Reshaping a Nanobody Interface with Arsenate Reductase

The starting design is a 123-residue nanobody that rests against arsenate reductase from Alteromonadaceae, mainly along a helical stretch near the enzyme's C-terminus. All the complexes described here are models, and every outcome is a prediction drawn from them, not a measurement.

Target sequence: MSALRLYHNPRCSKSRQTLALLEQNNITVTPILYLQTGLTESEVLRLKKKLGVTSLLSMMRPKEAEFAAQKLTKASDEAALLAGLLAAPKLLERPILETEDAAAIGRPPEQVLAIIDQG

Starting nanobody sequence: QVQLQESGGGLVQAGDSLRLSCAASGRIEDYNLLGWFRQAPGKEREFVAASGKINLYADSVKGRFTISRNNAKNTVYLQMNSLKPEDTAVYYCVALKFRRGSGRSSGEEDWYWGQGTQVTVSS

A model of the two together, with the target as the first chain:
């Protein structure tokens, strides 16, 4: 049985709502408090692949002030986006549920239910 | 673009049952999520149930509501038992299909909503 990981920010309402939804359905997840632990390059690239996105921008928060502070724009290349995300983990869109084979962003929170493999 | 049409709503008394149906214009197996949301007057839309290998429910409806599907008929059902006045809402059938290149980071535009069916539960 694969462990489920939730990239979680307890101060974010969507992140809390997603965790509550999973708990209400007896789906156990390991919360990853990425703002405390930071993010590694391998974590970010793994999430990018599992999310199925073509650009890191799709898993980031470009409206967050730190995006511009990291000298990023929506035209930044992938290497720049990666470096900025590693330097400023708050730029990660959250929450992200990660399963063995997939990942999904909980916006809306119920979107994570699409990747729950219970069979 | 799938079209979803709900039916089966109505006015009932507390304790009664209703069964909602949702007819889809395409193959329901092709969607990443199928389910039901509801919206009571003056409130935000809330999750009710999702259909998959196991079915998932909002805490407020567990034990009373059952979601099911018939893939051959492209139809999703919500059996609602022991209805309470708090269940009064417009019930929406929903489907989610992640778009190519957007992956599982897609926004609300990848969600398809039916027109809704009114359920009213009097005390």

Residues are numbered sequentially along each chain, without an antibody numbering scheme. The binder's Leu33, Phe37, Phe47, Leu96, Phe98 and Trp111 lie against the target's Glu110, Gln111, Leu113 and Ala114. CDR2 and the framework residue Lys62 meet a second target helix at Gln24 and Asn25, while Arg104 of CDR3 reaches the target's Leu51 and the strand ending at Ile105. Each design is made from, and compared with, the best one so far, called the reference.

The first design has valine in place of Phe98, a CDR3 residue whose ring rests on the target's Gln111 and Ala114. The mutation is computed to be highly unfavorable, and no reliable binding pose emerges. Valine is hydrophobic too, but probably too short to cover the same stretch of helix.

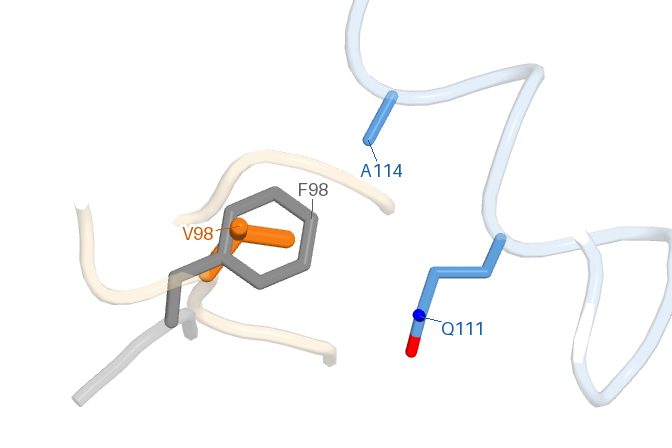
Valine (orange) in place of the binder's Phe98 (gray), laid onto the earlier pose beside the target's Gln111 and Ala114 (blue). Dashes in these pictures mark polar contacts in a single prediction; the discussion ignores those that don't recur across predictions.

The second design combines leucine in place of Ala50, a CDR2 residue with no stable target contact, and tyrosine in place of Trp111. That CDR3 tryptophan lies against the target's Pro108, Glu110 and Gln111 and hydrogen-bonds to Gln111. The design is far inferior by the score, and its placement is uncertain. A smaller ring might cover the site poorly, or the leucine might crowd its neighbors, but the two effects cannot be separated.

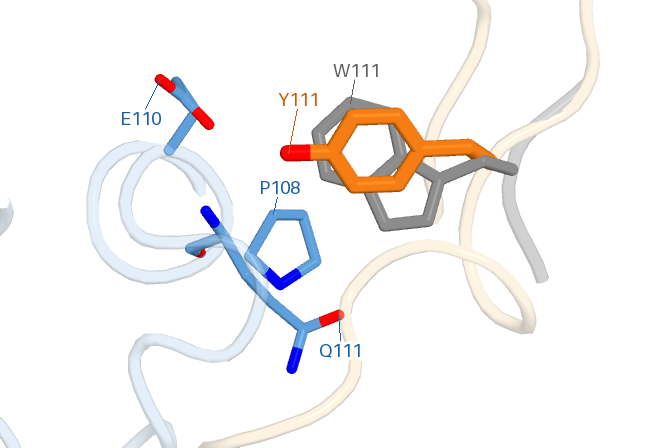
Tyrosine in place of the binder's Trp111, laid onto the earlier pose with the target's Pro108, Glu110 and Gln111.

Next comes valine in place of Asn32, in CDR1, which only grazes the target's Ala114. The computed effect is strongly unfavorable, leaving no dependable pose. So faint a contact does not explain the loss; the loop may need a polar residue here to hold its shape.

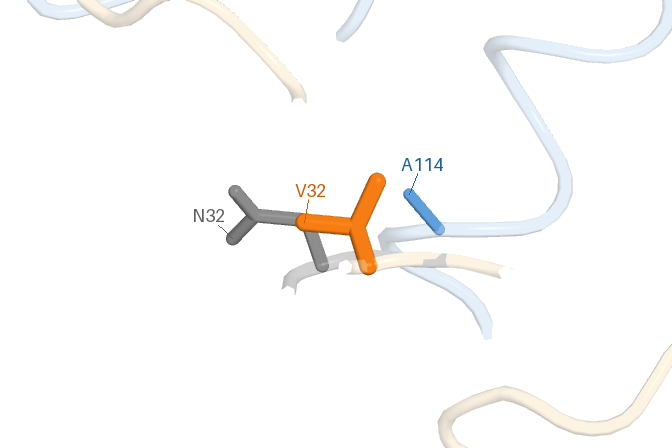
Valine in place of the binder's Asn32, near the target's Ala114.

Glutamate in place of Asp59 lengthens a CDR2 side chain that leans on the target's Gln24. By the score, the design is about level with the reference. Glutamate keeps both the contact and the charge, suggesting that this site tolerates an extra methylene group. Asp59 stays.

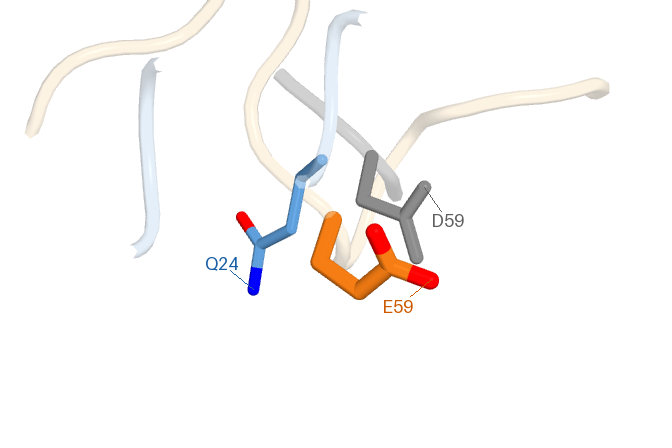
Glutamate in place of the binder's Asp59, beside the target's Gln24.

Glycine in place of Glu109 removes a CDR3 side chain that has no consistent partner on the target. This design is superior by the score and becomes the reference. The glycine only brushes the target's Gln111, so the gain may come from greater backbone freedom or from removing a negative charge near the target's acidic Glu110.

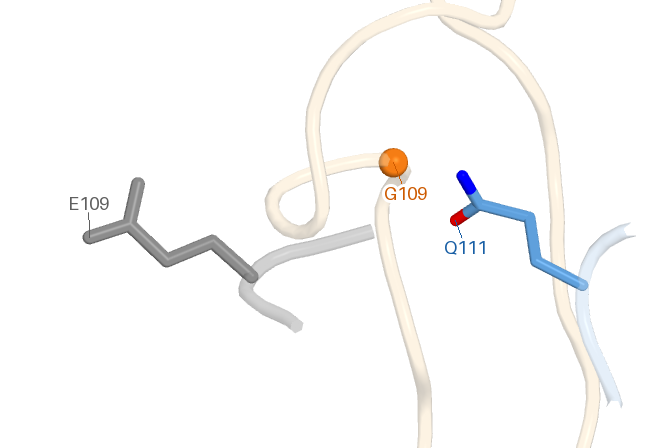
Glycine in place of the binder's Glu109, with the target's Gln111.

The following design has leucine in place of Asn32, which now lightly touches the target's Ala114 and Gln118. The mutation is computed to be very unfavorable, and the binder finds no convincing pose. Two differently shaped hydrophobic residues have now fared alike, which points to a need for polarity.

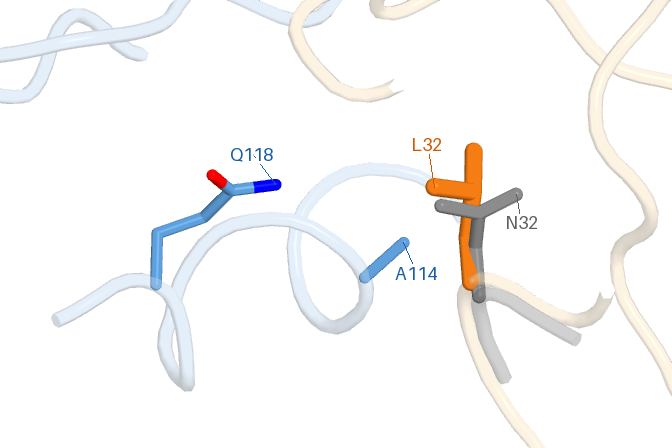
Leucine in place of the binder's Asn32, near the target's Ala114 and Gln118.

Isoleucine in place of Leu33 moves the branch point of a CDR1 side chain that sits on the target's Leu113 and Ala114. By the score, the result is far inferior. Isoleucine touches the same two residues, so the contacts offer no explanation. Branching next to the backbone may spoil a close fit.

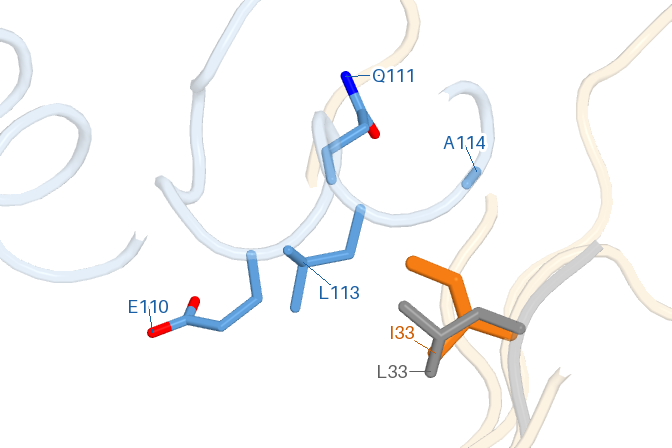
Isoleucine in place of the binder's Leu33, with the target's Glu110, Gln111, Leu113 and Ala114.

Another design pairs tyrosine in place of Lys53 with phenylalanine in place of Trp111. In the reference, this CDR2 lysine touches and hydrogen-bonds to the target's Asp117, and the tryptophan covers the target's Pro108 and Gln111. The pair is computed to be strongly unfavorable, with no trustworthy pose. Either mutation could be responsible, although both designs that shrink the ring at binder position 111 have fared badly.

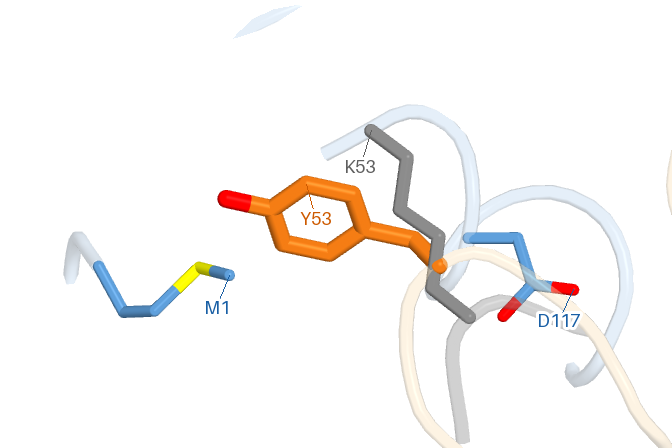
Tyrosine in place of the binder's Lys53, with the target's Met1 and Asp117.

Valine in place of Gly103 adds a side chain where CDR3 skims the target's Leu51, Gly52 and Val53. The design is inferior by the score. The valine settles against the target's Val53, but the added contact brings no predicted benefit, perhaps because the loop in this arrangement relies on glycine's flexibility.

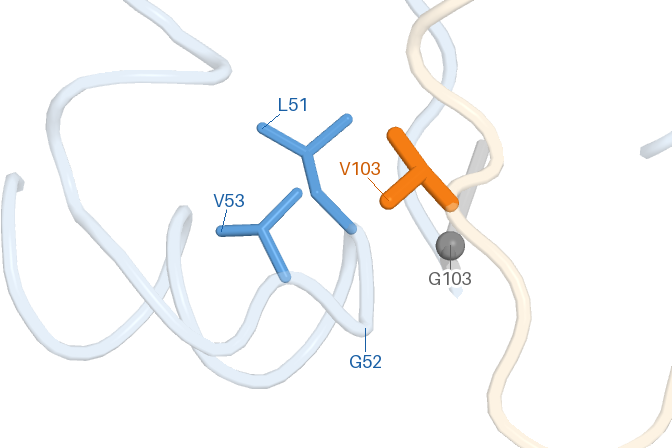
Valine in place of the binder's Gly103, beside the target's Leu51, Gly52 and Val53.

Two CDR3 charges are then reversed together, with glutamate in place of Arg104 and arginine in place of Glu108. Arg104 hydrogen-bonds to the target's backbone at Lys50, Leu51 and Ile105 and lies against its Ala103 and Ala104, whereas Glu108 has no lasting contact. The combination is computed to be favorable, and both mutations enter the reference.

Glu104 makes no persistent contact, but Arg108 forms a salt bridge with the target's Glu93 and rests on its Ile105. The binder's Gly109 gains a backbone hydrogen bond to the target's Gln111. In CDR2, Ile54 meets the target's Asp117 and Gln118, while Lys53 loses its hydrogen bonds to Asp117. The loop appears to have resettled around a new charge pair, though neither mutation can be credited alone.

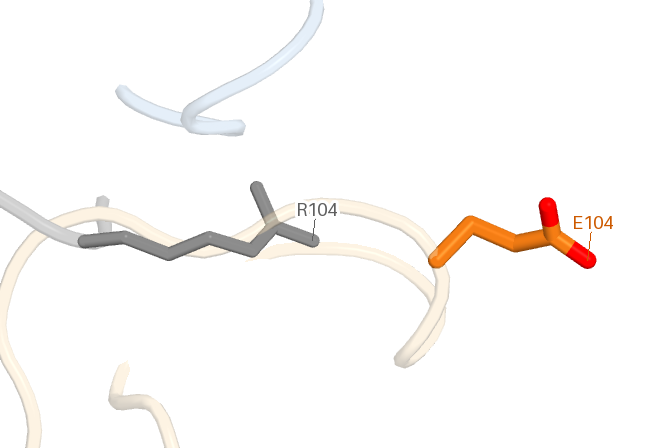
Glutamate in place of the binder's Arg104, with no target residue near enough to be drawn.

Proline in place of Ser102 restricts the CDR3 backbone at a position without a regular target contact. This is computed to be unfavorable. The proline just reaches the target's Thr54, and the binder's Lys53 regains a hydrogen bond to Asp117, but its Ile54 and Leu56 lose contact with the target's Gln118 and Ile116, respectively. A stiffer loop may shift the whole binder.

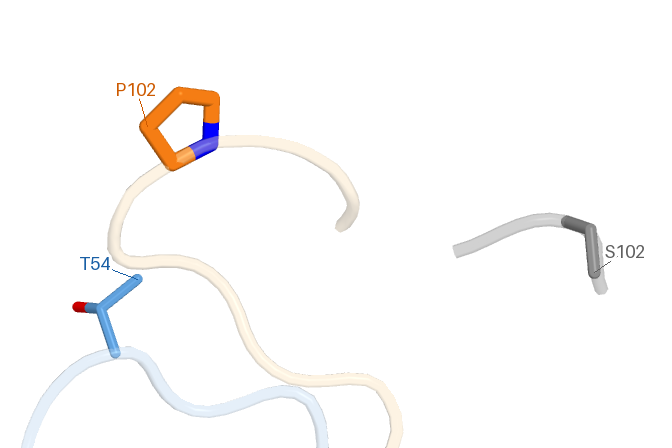
Proline in place of the binder's Ser102, near the target's Thr54.

Valine in place of Ser106 alters a CDR3 residue in light contact with the target's Leu51 and Gly52. The score rates this design far inferior. Valine presses on the target's Gly52, and the binder's Ile54 loses contact with the target's Gln118. A branched, nonpolar side chain is probably a poor fit so close to the target's backbone.

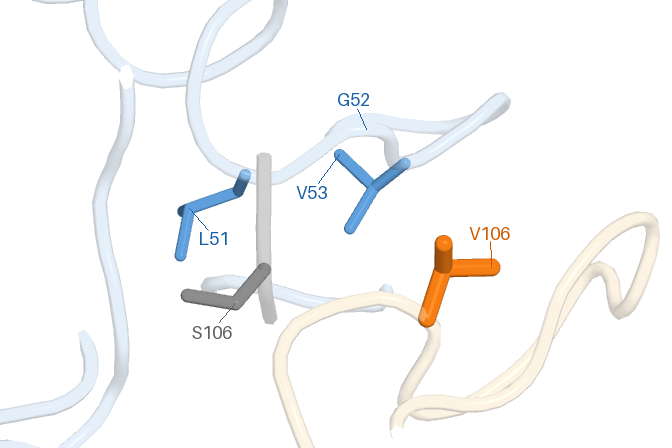
Valine in place of the binder's Ser106, with the target's Leu51, Gly52 and Val53.

Aspartate in place of Asn32 puts a charge on the CDR1 residue that grazes the target's Ala114. The mutation is computed to be favorable and is carried forward. Its own contact remains faint, while the binder's Lys53 gains one with the target's Ile116. Unlike valine and leucine, aspartate retains asparagine's shape and polarity, which may support the loop, but the contacts do not show why the charge helps.

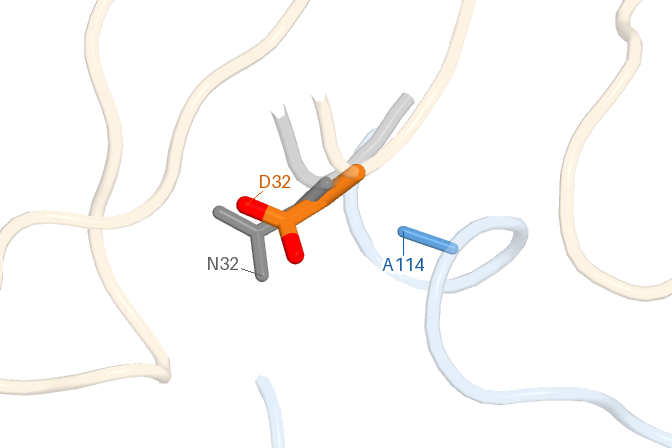
Aspartate in place of the binder's Asn32, near the target's Ala114.

The next design has glycine in place of Ser106, whose backbone now hydrogen-bonds with that of the target's Leu51. The score is essentially unchanged, and serine is retained. The loop rearranges: Gly106 and Gly103 hydrogen-bond to the target's Ser58, and Glu104 meets the target's Leu57 and Lys74. Meanwhile the binder's Gly107 loses its backbone bonds to the target's Leu51 and Ile105, and its Phe98 leaves the target's Ile115. Gains and losses seem to cancel.

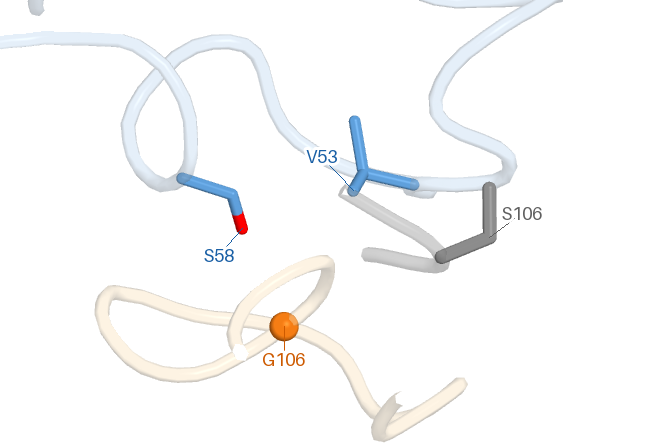
Glycine in place of the binder's Ser106, with the target's Val53 and Ser58.

Phenylalanine in place of Leu56 enlarges a CDR2 side chain lying against the target's Asn25 and Leu113. The design is superior by the score and takes over as the reference. The ring keeps both contacts and adds the target's Ile27 and Ile116, although the binder's Ile54 gives up its own contact with Ile116. Phenylalanine probably fills this largely hydrophobic patch more completely.

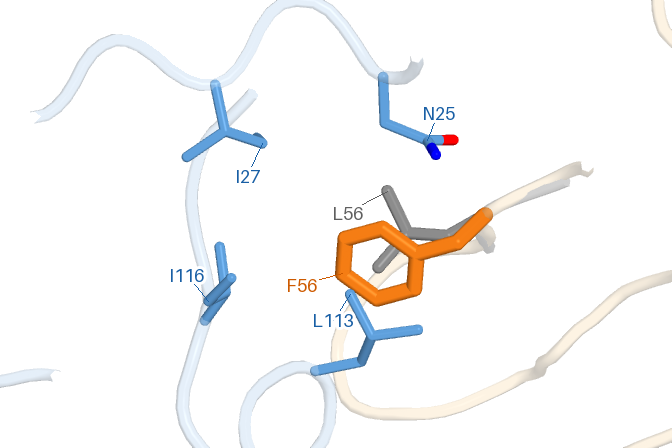
Phenylalanine in place of the binder's Leu56, among the target's Asn25, Ile27, Leu113 and Ile116.

Threonine in place of Lys53 shortens a CDR2 residue that spans the target's Ile116 and Asp117. The computed effect is unfavorable. Threonine touches only Asp117, so it may lack the necessary reach, and it also removes a positive charge beside that acidic residue.

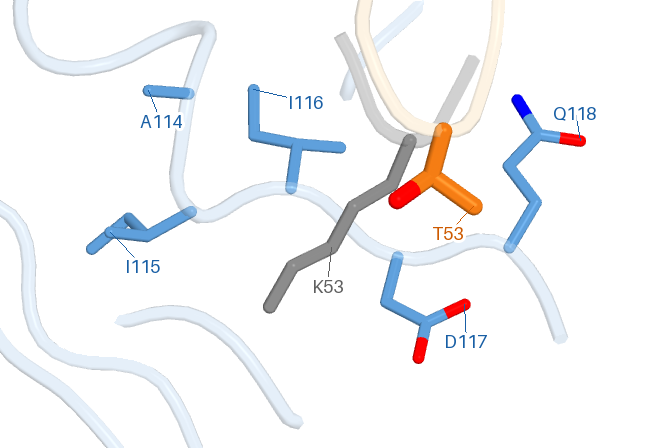
Threonine in place of the binder's Lys53, alongside the target's Ala114 through Gln118.

Isoleucine in place of Gly103 adds bulk to CDR3 where it now only brushes the target's Thr54. The mutation is computed to be roughly neutral and is not adopted. The contact stays marginal, and the binder's Ser105 gains a hydrogen bond to the backbone of the target's Gly52. Valine was unfavorable here before the loop was remodeled, so tolerance of a branched residue may depend on the surrounding sequence.

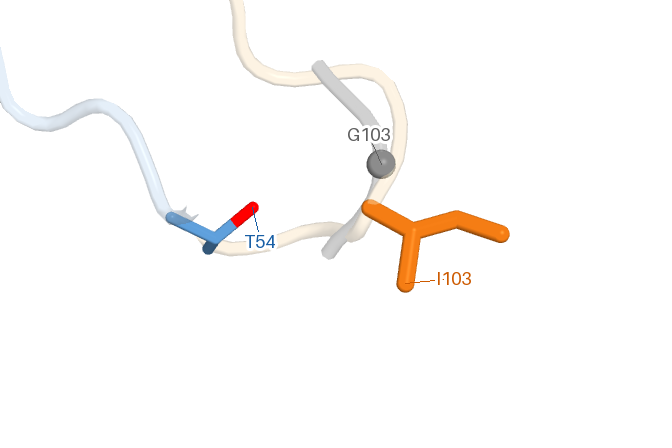
Isoleucine in place of the binder's Gly103, near the target's Thr54.

The best design overall is therefore the one that introduced Phe56, and it also carries Asp32, Glu104, Arg108 and Gly109. It is far superior to the starting design by the score, and its interface is modeled with confidence.

Final nanobody sequence: QVQLQESGGGLVQAGDSLRLSCAASGRIEDYDLLGWFRQAPGKEREFVAASGKINFYADSVKGRFTISRNNAKNTVYLQMNSLKPEDTAVYYCVALKFRRGSGESSGRGDWYWGQGTQVTVSS

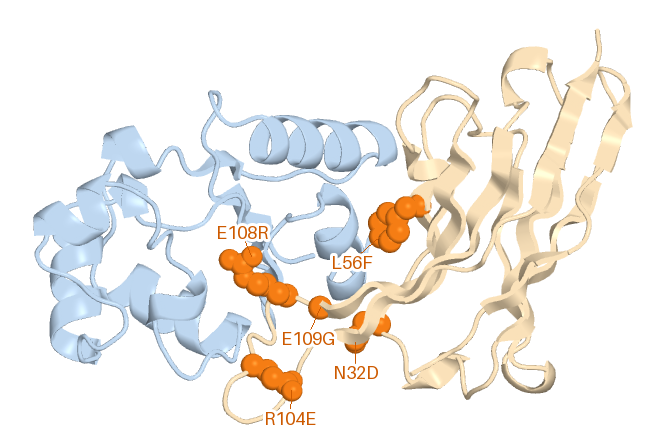
The final complex, with the target in pale blue, the binder in pale orange and the side chains that differ from the start as orange spheres.

For this target, the predictions favor close hydrophobic coverage from Pro108 to Ile116. On the binder, that means leucine at 33, a large ring at 98 and probably tryptophan at 111, supported by Phe37, Phe47 and Leu96. The patch formed by the target's Asn25, Ile27, Leu113 and Ile116 prefers phenylalanine to leucine at binder position 56, and the target's Ile116 and Asp117 are better served by lysine than threonine at 53.

In CDR3, the favored arrangement has Arg108, introduced together with Glu104, paired with the target's Glu93. Glycines at binder positions 107 and 109 supply backbone hydrogen bonds to the target's Leu51, Ile105 and Gln111. Binder position 32 does best with a small polar residue, especially aspartate, position 106 accepts serine or glycine, and position 59 takes either acidic residue. The predictions argue against aliphatic side chains at 32, isoleucine at 33, valine at 98 or 106 and proline at 102, and they show no benefit from bulk at 103.